A phenylalanine at the very end of the chain marks the binding site on this target, an aminoglycoside phosphotransferase domain-containing protein from leotiomyceta. Much of the site consists of arginine-rich loops.

Target sequence: MKFLSEHTSIPVPKVYCSFVRKNRAYIVMERIQGEDIPTAWRSVSENTRQKIFNDLRDMIQELRALSPKSNRVESCTGGSLRDSRIPRSRPRFDPFESIDEFHLWLRDYLQPSEHSSQGDEQEWEEIKKMAVLQDYGSWPPPVFTHGDLNPSNILDRGERIVGIIDWEFAGWYPNYWEYTSAWLGNITRTEWRDRVCNTLDQFPAELEMEKVRHRWWGGF

The starting design is a 66-residue minibinder: MAYVVPSYSENGDVAPLVIYSDDEDDIIRQLKKRTGRDVKVVGDKYEVTDDDGEKFYFLRNYELLR

Every structure and binding outcome here is a computational prediction, not a measurement. All mutations are in the binder, and target residues are marked as such.

## Design 1: Asp13Phe and Asp51His

What is the net effect on binding when the starting design receives Asp13Phe and Asp51His?

Result: A large predicted loss. Asp13 only grazes target Ile187, whereas Asp51, in another loop, hydrogen-bonds to the backbone of target Thr190 and Glu191. Histidine may fit there poorly, but the variant cannot be placed reliably, and either mutation could be responsible.

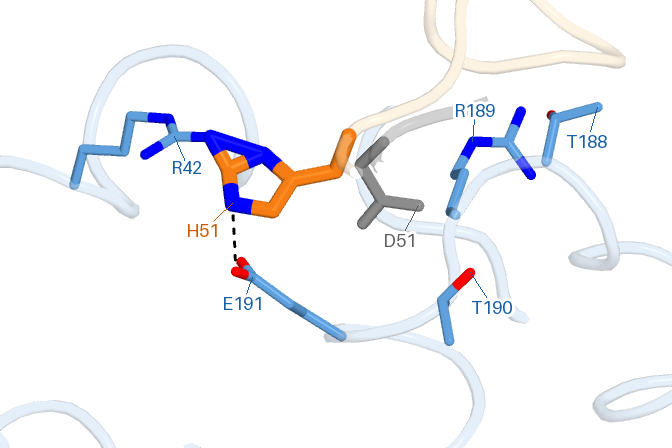
Asp51His near target Arg189, Thr190 and Glu191, with the old side chain gray, the new one orange and target residues blue. Dashes in these pictures mark polar contacts in a single prediction; the discussion ignores those that don't recur across predictions.

## Design 2: Asp51Met

Is the Asp51Met variant predicted to bind more strongly?

Result: No, it appears far weaker than the start, and has no dependable pose. Aspartate readily accepts hydrogen bonds from backbone amides, a role that nonpolar methionine probably cannot fill.

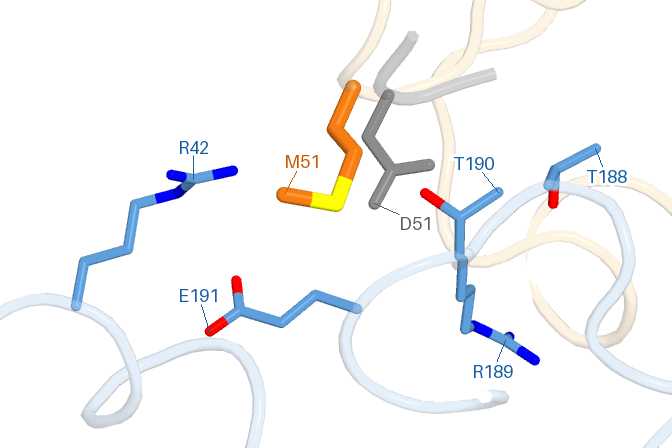
Asp51Met beside target Arg189, Thr190 and Glu191.

## Design 3: Val18Leu

Does Val18Leu leave the target bound more firmly than the starting design does?

Result: No, less firmly, by prediction. Val18 lies against target Ser84 and Pro87, its loop backbone bonding to that of the serine. Longer leucine may disturb this close approach, though its placement is uncertain.

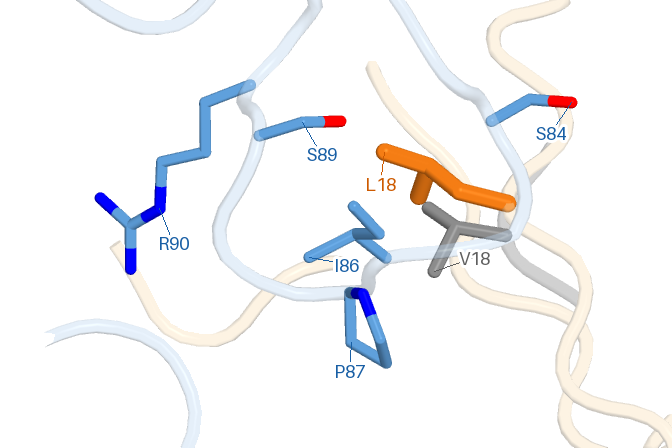
Val18Leu near target Ser84, Ile86 and Pro87.

## Design 4: Val48Arg

Would you expect Val48Arg to destabilise the starting complex?

Result: Yes, the modelled complex is greatly destabilised, with no trustworthy binding geometry. Val48, in the third strand, hardly reaches target Thr188, so lost contacts explain little. A long, charged side chain may upset the binder's own packing.

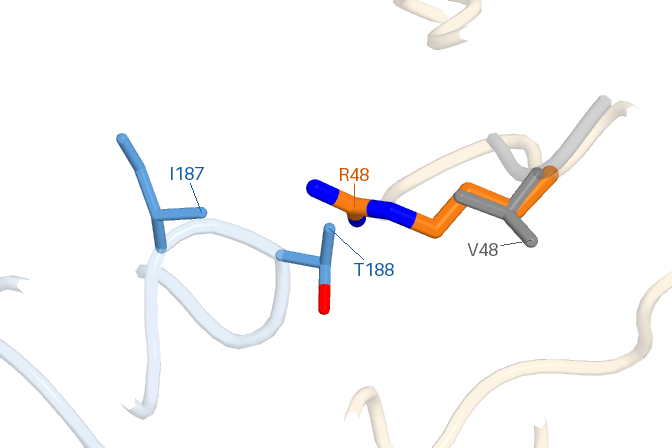
Val48Arg overlaid on the earlier design's pose, near target Ile187 and Thr188.

## Design 5: Leu17Ile

How does Leu17Ile alter the interaction with the target?

Result: The predicted interaction is essentially unaltered. Either isomer merely brushes target Ser84 from this loop. A new hydrogen bond from the binder's Arg66 backbone to target Arg90 brings no clear benefit, and the starting design stays.

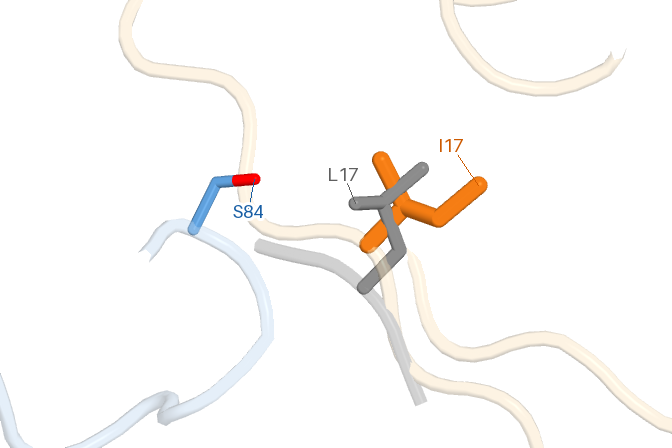
Leu17Ile beside target Ser84.

## Design 6: Ala15Gly and Phe56Ile

What is the net effect of giving the starting design Ala15Gly and Phe56Ile?

Result: A large computed loss in binding, with no reliable pose. Loop residue Ala15 rests on target Ile187, and Phe56, in the fourth strand, covers target Ile187 and Thr188. Both mutations remove nonpolar surface from this patch, so either may contribute.

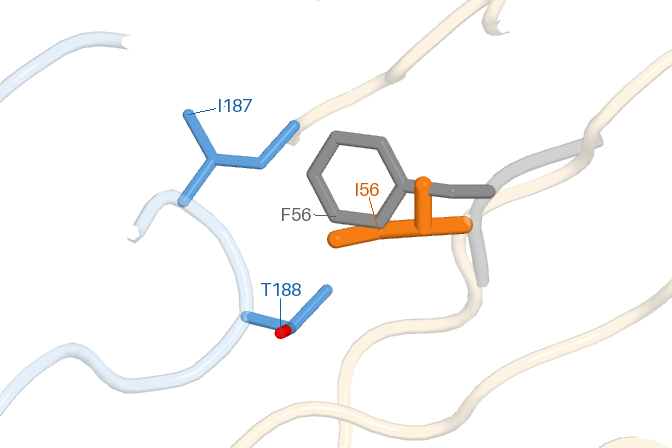
Phe56Ile with target Ile187 and Thr188.

## Design 7: Asp50Asn

Is Asp50Asn predicted to strengthen binding over the start?

Result: Yes, it appears stronger and becomes the best design so far. Both side chains sit against target Thr188 from the third strand, and a neutral amide may be easier to bury than a charge. Elsewhere, Val14 gains contact with target His214, Ala15 leaves target Ile187, and Asp51 no longer lies near the like charge of target Glu191.

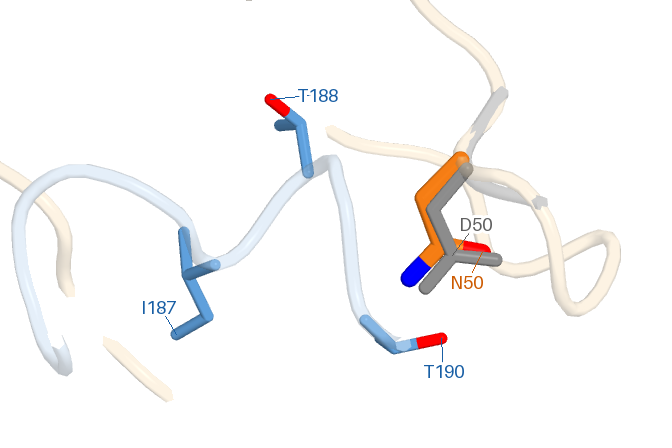
Asp50Asn near target Ile187, Thr188 and Thr190.

## Design 8: Arg34Lys

Does adding Arg34Lys hold the target more firmly than Asp50Asn alone?

Result: No, the predicted hold is looser. From the first helix, Arg34 forms a salt bridge with target Asp148 and leans on target Phe169. Lysine bridges to both target Asp148 and Glu168 but loses the ring contact, suggesting that arginine's broad, flat end matters beyond its charge.

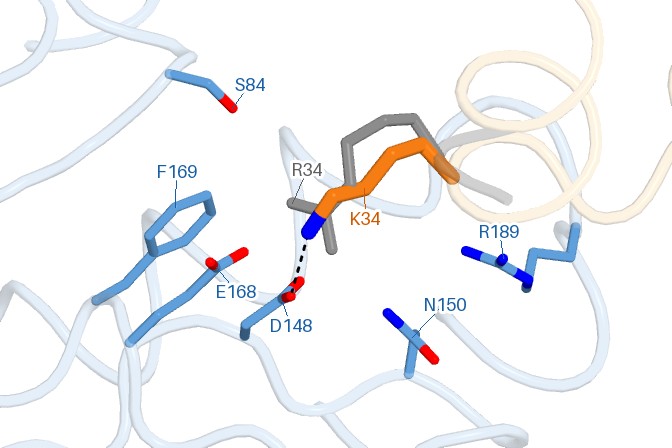
Arg34Lys among target Asp148, Glu168 and Phe169.

## Design 9: Arg37Gln and Phe58Tyr

Would you expect Arg37Gln with Phe58Tyr to destabilise the complex?

Result: No, it is predicted to be stabilised, and both join Asp50Asn in the best design so far. Gln37 preserves its loop's hydrogen bond to the target Thr188 backbone, and Tyr58 just reaches that threonine, whereas Phe58 has no lasting contact. Shedding positive charge near an arginine-rich surface may help, but neither mutation is tested alone.

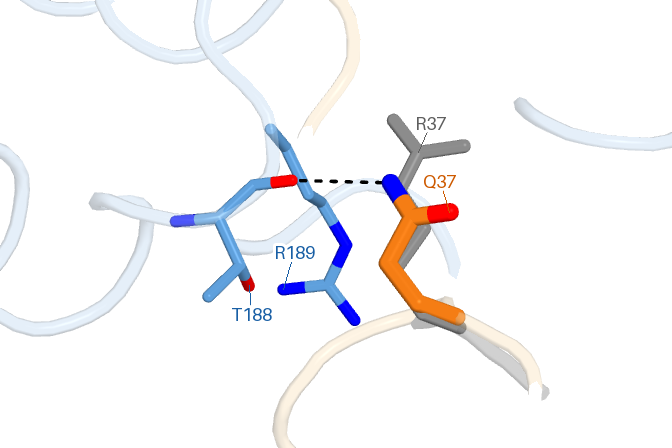
Arg37Gln beside target Thr188 and Arg189.

## Design 10: Arg34Glu

How does Arg34Glu alter the interaction made by the best design so far?

Result: The predicted interaction is diminished. Glutamate replaces the salt bridge to target Asp148 with a likely repulsion and loses contact with target Phe169. Its backbone still bonds to target Arg189.

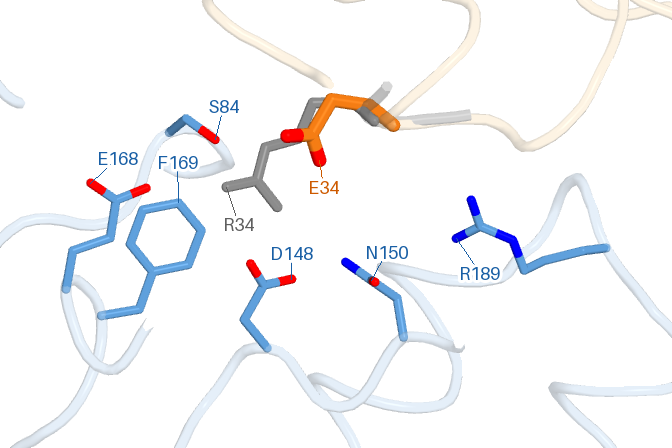
Arg34Glu near target Asp148, Phe169 and Arg189.

## Design 11: Pro16Tyr

What is the net effect of Pro16Tyr on the best design so far?

Result: A large predicted loss in binding. Pro16 nestles among target Pro87, His214 and Gly218. Tyrosine keeps the first two and bonds to the histidine's backbone, but Val18 loses target Pro87, and Tyr20 loses its bonds to the backbone of target Arg88 and Arg90. Compact, rigid proline probably positions this whole binder loop.

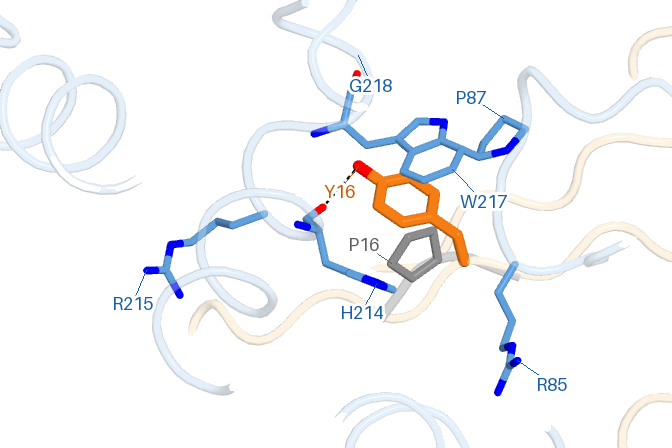
Pro16Tyr among target Pro87, His214 and Gly218.

## Design 12: Val4Ala and Pro6Asn

Is a variant with Val4Ala and Pro6Asn predicted to bind more strongly?

Result: No, it appears comparable to the best design so far, and the pair is not kept. In the first strand, position 4 has no steady target contact either way. Asn6 trades proline's contact with target Gly219 for packing and a hydrogen bond at target Gly218. Elsewhere, Pro16 gains some packing while Lys33 and Arg66 lose salt bridges.

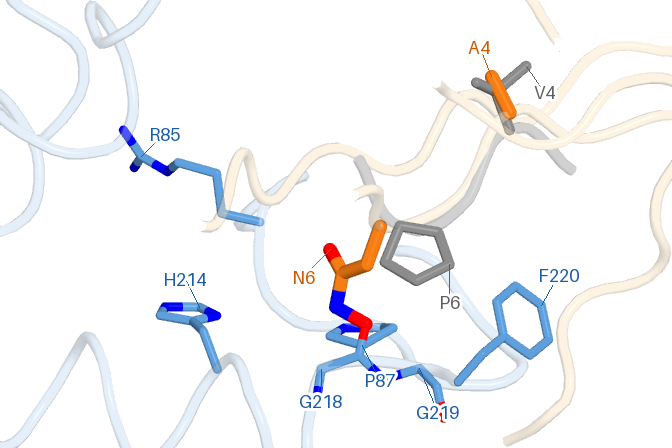
Pro6Asn and Val4Ala with target Gly218, Gly219 and Phe220.

## Design 13: Tyr20Met

Does Tyr20Met leave the target bound more firmly than the best design so far does?

Result: No, less firmly in the model. Tyr20 lies on target Arg90 and Pro91 and bonds to the backbone of target Arg88 and Arg90. Methionine only skims the proline, so this loop position probably benefits from a ring and a hydroxyl.

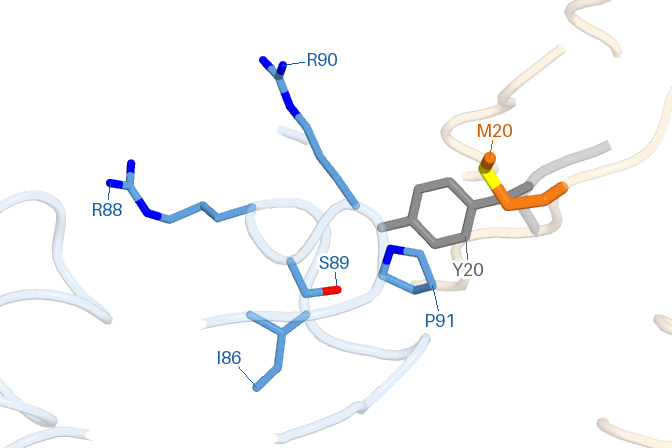
Tyr20Met near target Arg88, Arg90 and Pro91.

## Design 14: Asp51Asn

Would you expect Asp51Asn to destabilise the complex?

Result: Yes, it is computed to be less stable than with the best design so far. Despite its similar shape, asparagine loses the packing against target Arg189 and the bonds to the backbone of target Thr190 and Glu191. Together with histidine and methionine, this suggests that the carboxylate itself matters.

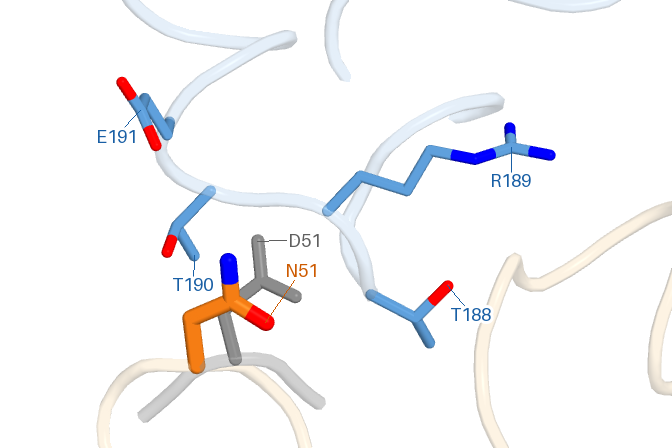
Asp51Asn beside target Arg189, Thr190 and Glu191.

## Design 15: Val4Ala

How does Val4Ala alone alter the interaction?

Result: The predicted interaction is enhanced, and the mutation joins the best design so far. Neither side chain steadily touches the target, so the effect seems indirect. Pro6 and Ser7 now bond to the backbone of target Phe220, and Tyr8 to that of target Arg215, although some other loop contacts lapse. Smaller alanine may let the strand settle differently, a benefit that Pro6Asn apparently offsets in design 12.

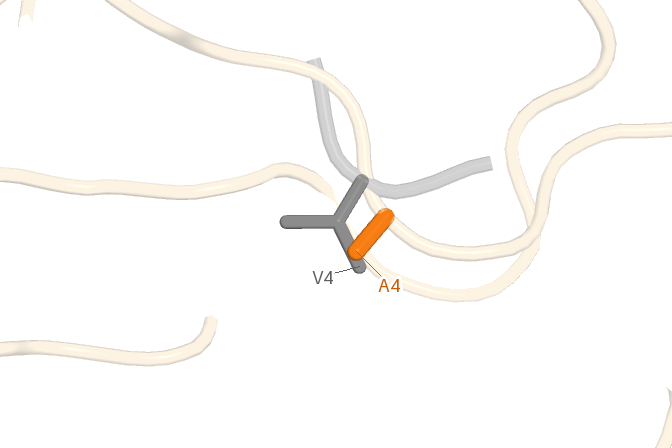
Val4Ala, with no target residue close enough to be drawn.

## Design 16: Phe56Val

What is the net effect of Phe56Val on the best design so far?

Result: A large predicted loss in binding. Valine retains target Thr188 but loses target Ile187, and binder residues 5 to 7 release target Phe220. As with isoleucine in design 6, a smaller, branched side chain may fail to span the patch.

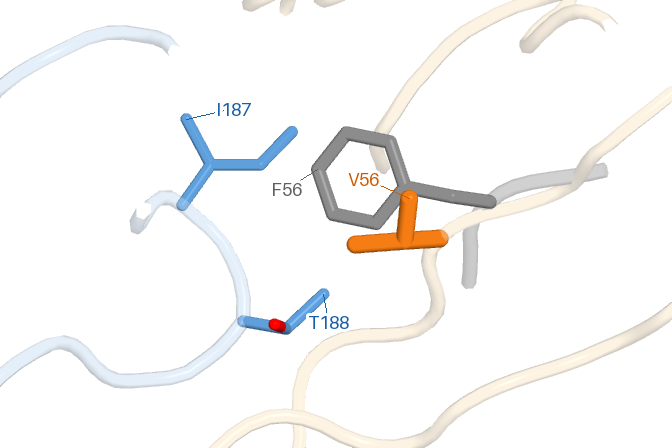
Phe56Val with target Ile187 and Thr188.

## Design 17: Arg34Val

Is the Arg34Val variant predicted to bind more strongly than the best design so far?

Result: No, it appears far weaker. Valine keeps the backbone's bond to target Arg189 but forfeits the salt bridges to target Asp148 and Glu168 and the contact with target Phe169. The binder shifts, and residues 6 to 8 lose their hydrogen bonds, suggesting that arginine anchors the pose.

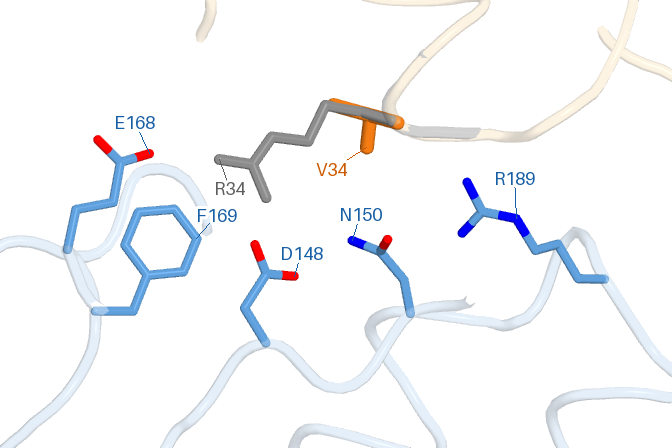
Arg34Val among target Asp148, Glu168 and Phe169.

## The target's preferences

The best design overall carries Val4Ala, Arg37Gln, Asp50Asn and Phe58Tyr. Its interface is confidently modelled, and it is predicted to bind far better than the start.

Final sequence: MAYAVPSYSENGDVAPLVIYSDDEDDIIRQLKKRTGQDVKVVGDKYEVTNDDGEKFYYLRNYELLR

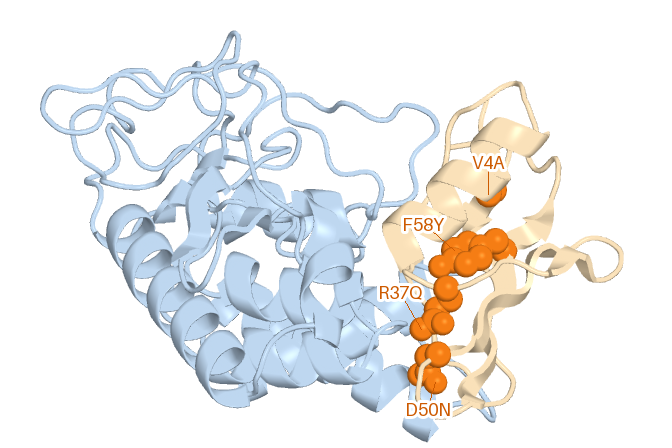
The whole final complex, with the target pale blue, the binder pale orange and side chains that differ from the start as orange spheres.

The predictions favor arginine at binder position 34, pairing with target Asp148 and Glu168 while resting on target Phe169. They favor aspartate at 51 for the backbone of target Thr190 and Glu191, and phenylalanine at 56 to cover target Ile187 and Thr188. Along the binder's loop, they prefer rigid Pro16 by target His214, compact Val18 on target Pro87 and aromatic Tyr20 on target Arg90 and Pro91.

The predicted gains come from modest changes around these anchors: a neutral amide at 50, Gln37 and Tyr58 as a pair, and small alanine at 4, with Pro6 retained to meet the target's terminal Phe220. The models disfavor shrinking Phe56, enlarging Pro16 or Val18, removing Tyr20's ring, placing arginine at 48, and exchanging Arg34 or Asp51 even for their closest chemical relatives.